Designing a minibinder against a Chthonomonas acyl-CoA thioester hydrolase

An exposed strand edge poses a double chemical problem: its backbone needs hydrogen-bond partners, while the polar and nonpolar side chains around it need a complementary surface. The target, a YbgC/YbaW family acyl-CoA thioester hydrolase from Chthonomonas, presents such an edge beside a helix. All structures and binding effects here are inferred by computation, not measured.

Target sequence: MKGRMPLERGSQTEIRVRYAECDPMGVVHHSNYPIWFEAARSTFCRERGIDYAQMERDGYAMPVLELHCRFIKPAYYEDLVVVRTWPIECRRSLLRMGYEVWRGEELLTEAETLQMLIERASGKPRRFSEALYERFMSPKIV

Starting minibinder, 91 residues: GKKRSKAVEKILSRLEKEKGYDIVEVEELKGPASPSEAISAVLSKADKDSSVPKPSDGKVVDMPVLVLDPNGAPVPFGDDSEAMVFLLPKR

Structure prediction before any mutation:
């Protein structure tokens, strides 16, 4: 089974599970998954020239409204996991991203985030420009 | 913690009654915490709460998390931001 990520629309982030991320039995704490997903979004954005810091300097933000995790199997200390992330839907002011955490051929966790593009000063929703939409939704260049 | 707005209470009531979620952990955060740090904090507290479902061998755990400001709006996270983070395991 290959999971749901479309190959050209997603990115992958490798993580070697560290001792500090685990309980005494070597099982990864749930609290680490949002951190891993943020790293995956950062990799995705870098690959597509999406600069969140510049976006904020321009007066915008993309807060996370929702995270839904589906924990299937535990990850363990010293596992090499691959976090896949891809855009599911981008419409109006909303961006839904998908995530999968894999250990080899084993799917460990599925997740989704919902983010909204807003003006920082007012908190009002803003529609994605065509340029920004294309940076999120188009197949990776090169 | 802080008094919840009617907008937040309506959202939570709908999730409990119409979607079958329990509201188990609530964390109120101030300052420049990132969304990931805010959600991480709620999940860390959940590890210590015996009423929160936890993964076990062969069992899938659905764990929705909702992030709102005190008025039920998106949290842009920054120096002045306040966030309420709700952990909503499905029954």

The binder's second strand pairs with target residues Leu65 to Phe71, and its second helix rests against target His30, Ser31 and Pro34. Each mutant is made from, and compared with, the template, meaning the best design so far.

Q: Is binding preserved in the Val67Phe mutant?

A: No, predicted binding is greatly reduced. Binder Val67, in the second strand, makes a backbone hydrogen bond with target Leu65, whereas the mutant cannot be placed reliably. This template may not accommodate the ring, and it stays unchanged.

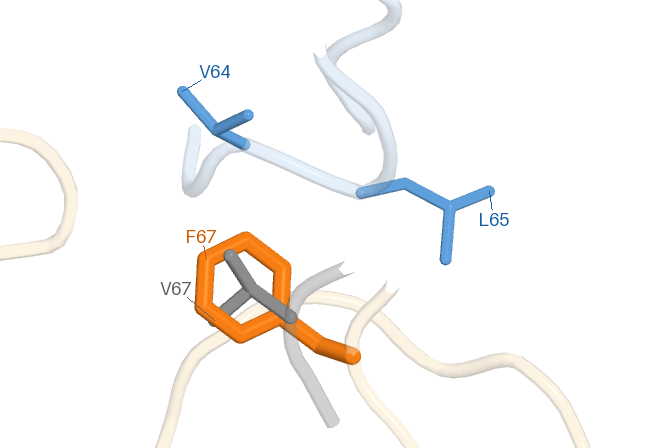
Val67Phe beside target Val64 and Leu65, with the old side chain gray, the new one orange and target residues blue. The close-ups each come from a single predicted structure, whose polar contacts are dashed; a bond that most other predictions lack is treated as absent in the text.

Q: Consider Ile39Trp. Does it raise, lower or preserve binding?

A: It lowers predicted binding sharply. Ile39, in the binder's second helix, sits against target Pro34 and Leu67. Tryptophan yields no dependable complex, perhaps because it is too bulky for that space. Isoleucine stays.

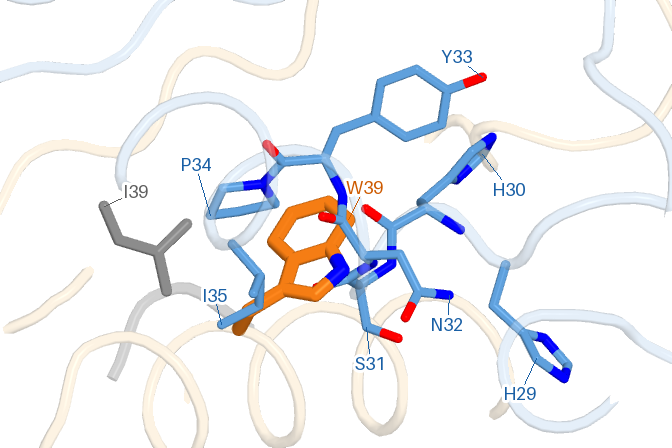
Ile39Trp laid onto the template's pose, with target His29 through Ile35.

Q: Is Pro35Arg a stronger binder than the template, or a weaker one?

A: A much weaker one, by prediction. Binder Pro35, in the same helix, touches target Val64; with arginine, the binding arrangement becomes uncertain. A long, charged side chain probably suits this nonpolar spot poorly, and proline is retained.

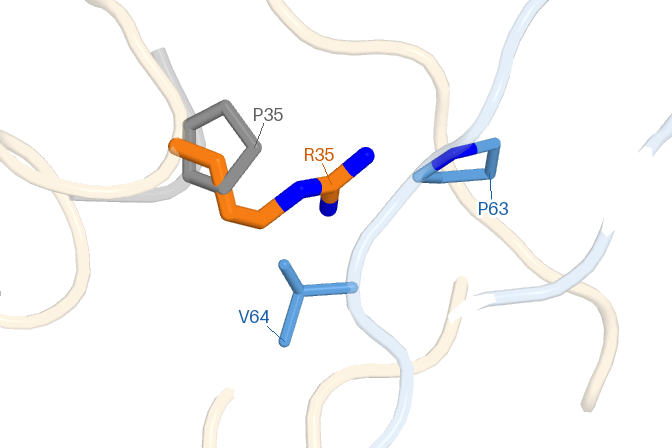
Pro35Arg with target Pro63 and Val64.

Q: Should Leu43Phe/Asp62Glu be considered a gain-of-binding mutant?

A: No, the computed effect is about neutral. On the binder's helix, Phe43 keeps leucine's contacts with target His30, Ser31 and Pro34 and also reaches Leu67 and Cys69. On its strand, Glu62 trades a hydrogen bond to target His68 for a salt bridge with Arg70. Binder Ser36 loses its hydrogen bond to the target Pro34 backbone. Gains and losses may cancel, and neither substitution is kept.

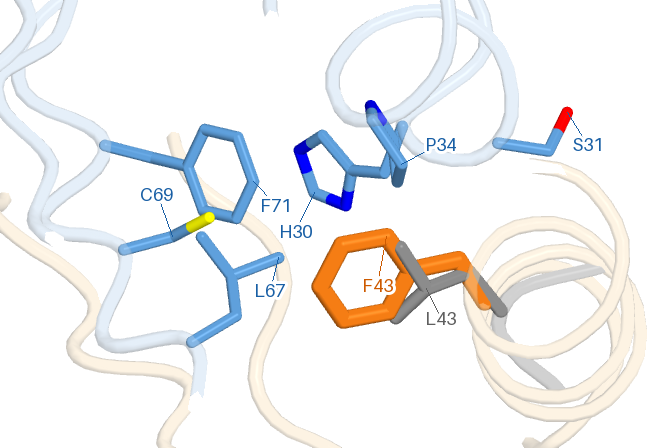
Leu43Phe among target His30, Ser31, Pro34, Leu67, Cys69 and Phe71.

Q: Does Leu43His leave binding unchanged?

A: No, predicted binding falls steeply. Binder Leu43 lies against target His30, Ser31 and Pro34, but histidine gives no trustworthy placement. Its small polar ring may replace leucine's packing poorly. The template stands.

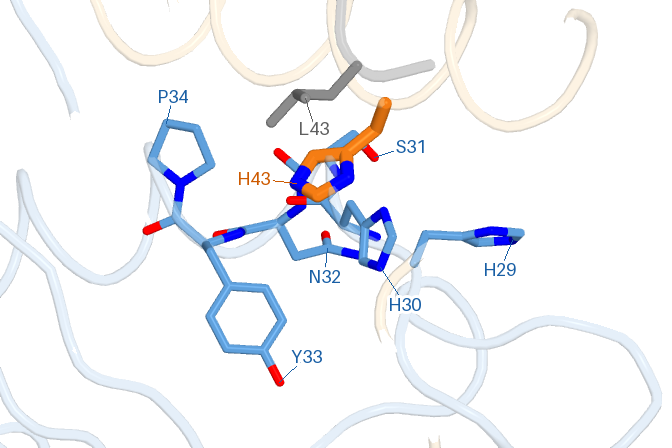
Leu43His laid onto the template's pose, with target His29 through Pro34.

Q: Is binding preserved in the Glu37Ile mutant?

A: No, it is predicted to drop greatly. Glu37, in the binder's second helix, has no persistent contact with the target, yet the mutant has no convincing bound arrangement. The contacts do not explain this, and glutamate stays.

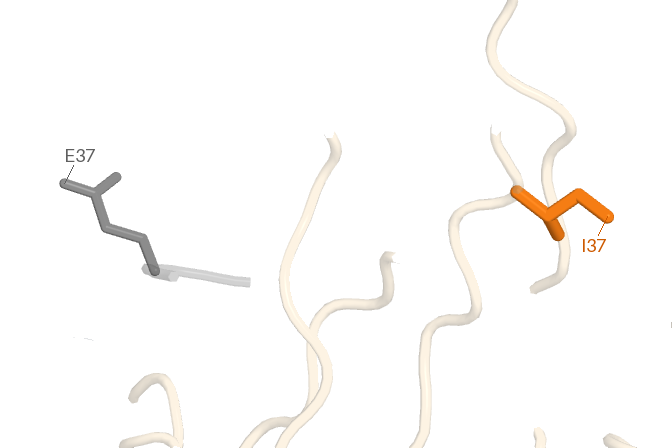
Glu37Ile laid onto the template's pose, with no target residue near enough to draw.

Q: Consider Leu43Tyr/Pro64Leu. Does it raise, lower or preserve binding?

A: It raises predicted binding and becomes the template. Binder Tyr43 gives up leucine's broader packing to rest on target His30 and hydrogen-bond to it, while binder Leu64 covers target His68 as proline did. The binder shifts: its Pro35 reaches target Pro34, its Ile39 reaches His30, and its Ser36 bonds to the backbone of Ser31 instead of to Pro34 and Glu38. Tyrosine combines a ring with a far-reaching hydroxyl, and leucine generally suits strands better than proline, but neither substitution can be credited alone.

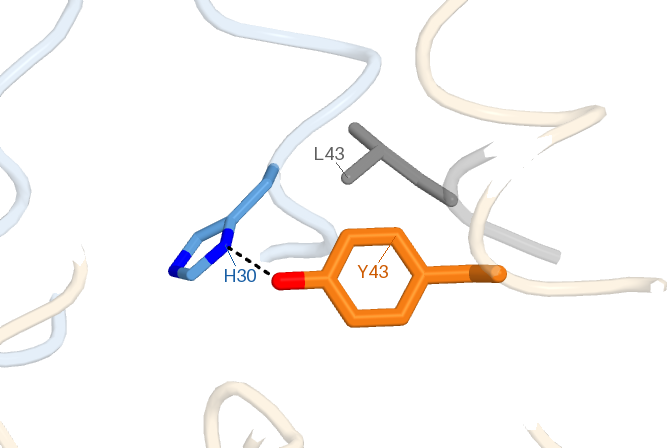
Leu43Tyr beside target His30, with the old binder laid onto the new pose.

Q: On this template, is Val67Phe a stronger binder or a weaker one?

A: A stronger one, by prediction, and it is carried forward. Binder Val67 now only grazes target Leu65, whereas phenylalanine lies against Val64 and Leu65 and restores the backbone bond to Leu65. Binder Val60 also meets target Ile72. The same substitution fares badly on the starting design, so the shifted pose may make room for the ring.

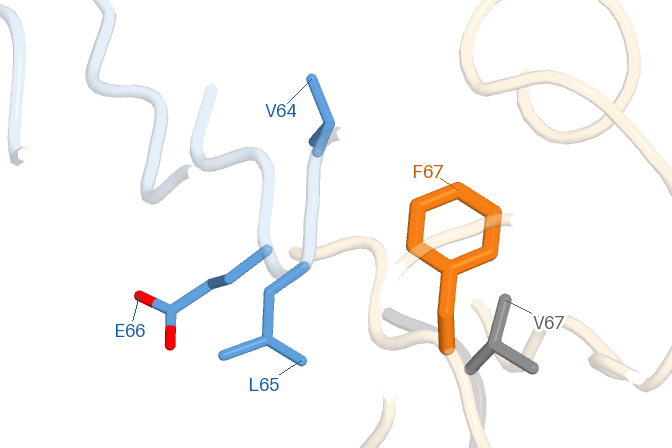
Val67Phe with target Val64, Leu65 and Glu66.

Q: Should Pro35Lys be considered a gain-of-binding mutant?

A: No, it shows a large computed loss and is discarded. Binder Pro35 nestles against target Pro34 and Val64, but lysine scarcely reaches Val64. Binder Tyr21 also parts from target His68, and binder Val61 loses its packing against His30 and Phe71. As with arginine, length and charge seem unsuitable here.

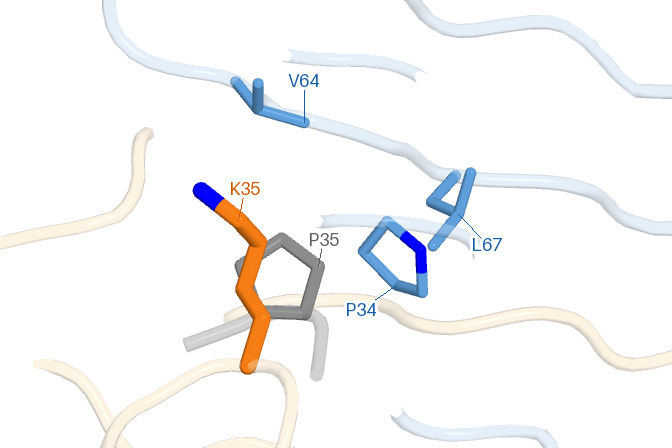
Pro35Lys with target Pro34, Val64 and Leu67.

Q: Does Pro89Lys leave binding unchanged?

A: No, predicted binding goes up, and this mutant becomes the template. Neither residue at this position in the binder's third strand steadily touches the target, and binder Phe67 loses its backbone bond to target Leu65. The contacts do not explain the gain; removing proline may favor the binder's own strand.

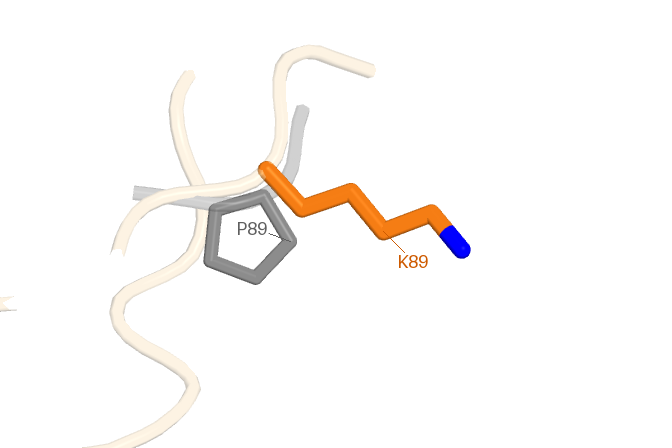
Pro89Lys, with no target residue close enough to show.

Q: Is binding preserved in the Leu66Asn mutant?

A: No, modelled binding is reduced. On the binder's pairing strand, Leu66 leans on target Glu66, and asparagine hydrogen-bonds to it instead. Binder Phe67 regains its backbone bond, but binder Val65 loses its packing against target Leu67. The new bonds may not repay the lost nonpolar contact, and leucine stays.

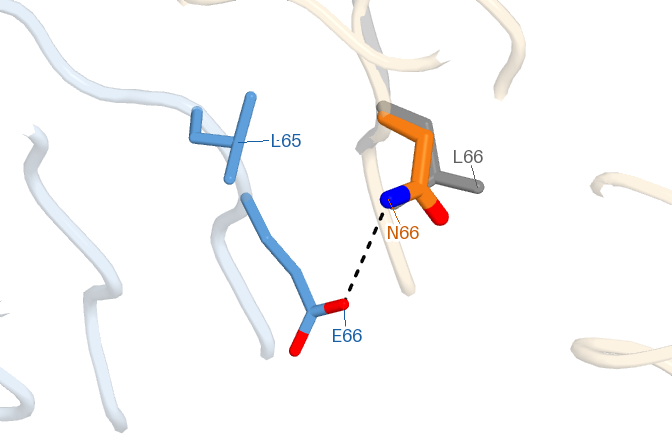
Leu66Asn beside target Leu65 and Glu66.

Q: Consider Met63Arg. Does it raise, lower or preserve binding?

A: It lowers predicted binding greatly. Arginine keeps this strand position's backbone bond to target Cys69 and adds a hydrogen bond to target His30. Although binder Pro55 gains contact with target Phe71, binder Tyr43 loses its bond to His30, Ser36 its bond to Ser31, and Pro35 its contact with Pro34. Arginine may compete with tyrosine and unsettle the helix. Methionine remains.

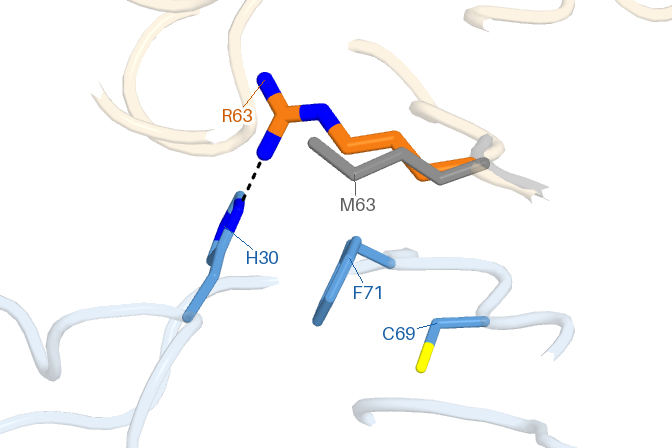
Met63Arg with target His30, Cys69 and Phe71.

Q: Is Leu15Glu/Leu88Gln a stronger binder than the template, or a weaker one?

A: Neither; it is expected to bind about equally. In the binder's third strand, Gln88 largely gives up leucine's contact with target His68. In its first helix, Leu15 only brushes His68, while Glu15 brings a like charge near target Glu66. Possibly in compensation, binder Arg14 forms a salt bridge with Glu66, and binder Ser36 and Asp62 settle against target Ser31 and His68, respectively. Neither substitution is adopted.

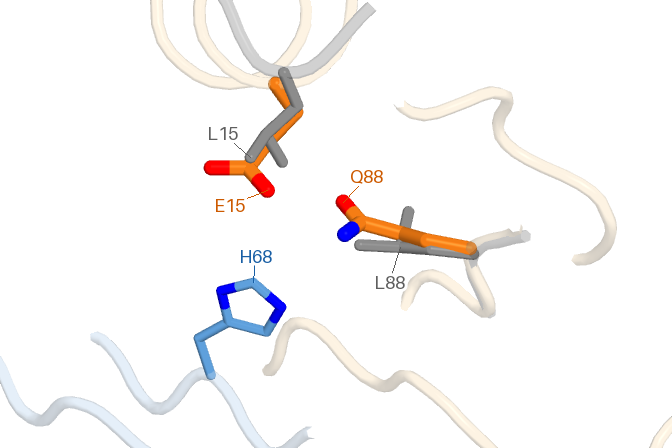
Leu15Glu/Leu88Gln with target His68.

Q: Should Ile39Tyr/Met63Phe be considered a gain-of-binding mutant?

A: No, predicted binding is far weaker. Binder Ile39 touches target His30, Ser31 and Pro34; tyrosine keeps His30 but turns to Leu67, Cys69 and Phe71, bonding to the Cys69 backbone. Binder Phe63 keeps its backbone pairing and also meets target Phe71. Binder Phe67 regains its backbone bond, but Val61 and Val65 lose packing against target His30 and Leu67. The rings may crowd the interface, though neither can be blamed alone. Both are dropped.

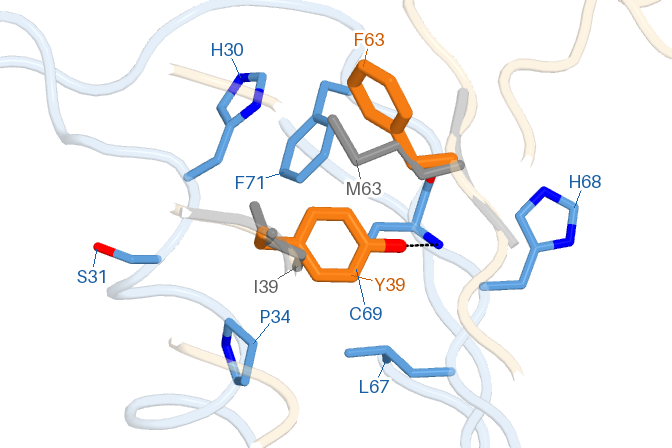
Ile39Tyr/Met63Phe with target His30, Ser31, Pro34, Leu67, His68, Cys69 and Phe71.

Q: Does Phe67Ile leave binding unchanged?

A: Yes, computed binding is essentially unchanged. Isoleucine loses the ring's contact with target Val64 but still touches Leu65 and recovers the backbone bond there, while binder Pro35 reaches target Leu67. Either hydrophobic residue appears to serve, and phenylalanine is retained.

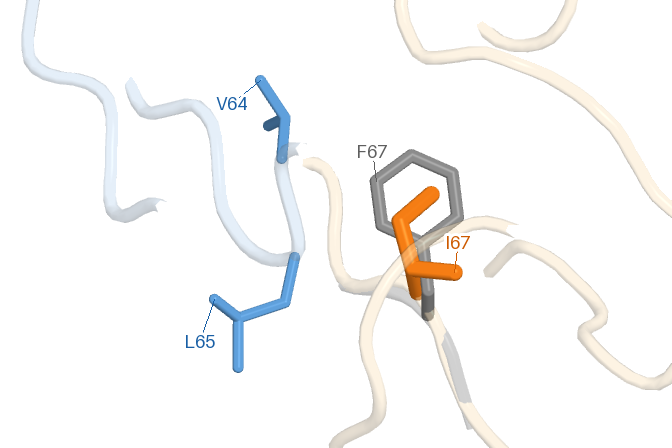
Phe67Ile beside target Val64 and Leu65.

Q: Is binding preserved in the Pro74Arg mutant?

A: Yes, it is predicted to be essentially preserved. Pro74, in a binder loop, hardly meets target Leu65, whereas arginine lies against it and forms a salt bridge with target Glu66. The cost of desolvating and ordering arginine may offset these contacts. The template is unchanged.

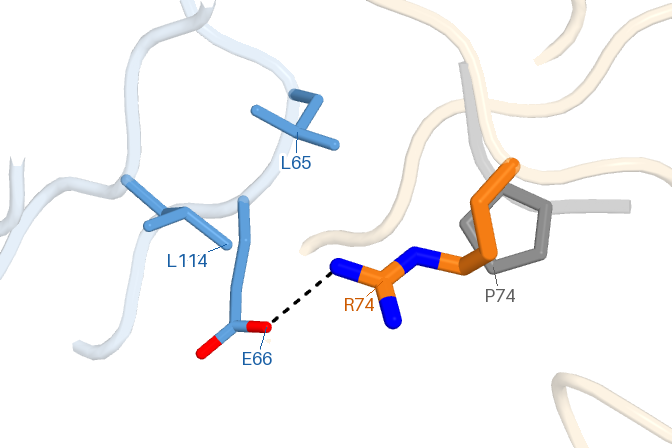
Pro74Arg with target Leu65, Glu66 and Leu114.

The best design overall is Leu43Tyr/Pro64Leu/Val67Phe/Pro89Lys. It is predicted to bind far better than the start, with a confidently modelled interface.

Final sequence: GKKRSKAVEKILSRLEKEKGYDIVEVEELKGPASPSEAISAVYSKADKDSSVPKPSDGKVVDMLVLFLDPNGAPVPFGDDSEAMVFLLKKR

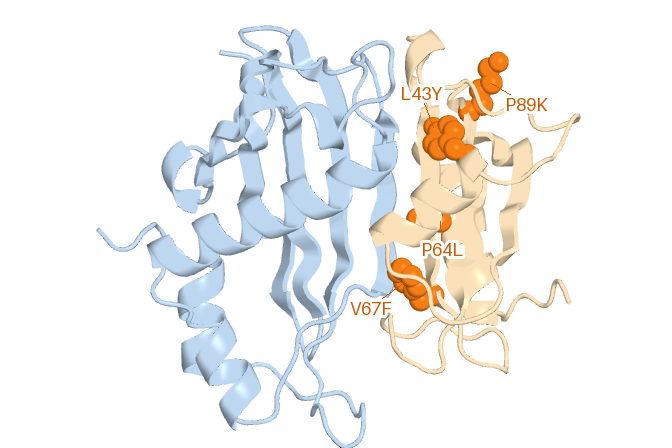
The final complex, with the target pale blue, the binder pale orange and the side chains of Leu43Tyr/Pro64Leu/Val67Phe/Pro89Lys as orange spheres.

The predictions favor a binder whose strand residues Val61, Met63 and Val65 pair through their backbones with target Phe71, Cys69 and Leu67, while loop residue Phe77 bonds to the backbone of target Val64. Along that strand, they favor leucine over asparagine at 66 and, once Tyr43 and Leu64 are present together, phenylalanine or isoleucine at 67. On the binder's helix, they favor compact nonpolar Pro35 and Ile39 near target Pro34, with Tyr43 bonding to target His30. Away from the interface, they prefer lysine to proline at 89 and glutamate to isoleucine at 37.

They disfavor long positive side chains at binder positions 35 and 63, histidine at 43, tryptophan at 39, and aromatic rings at 39 and 63 together. Mutants with added salt bridges to target Glu66 or Arg70 show no clear predicted gain, so a close fit of helix and strand appears to matter more than extra charge pairs.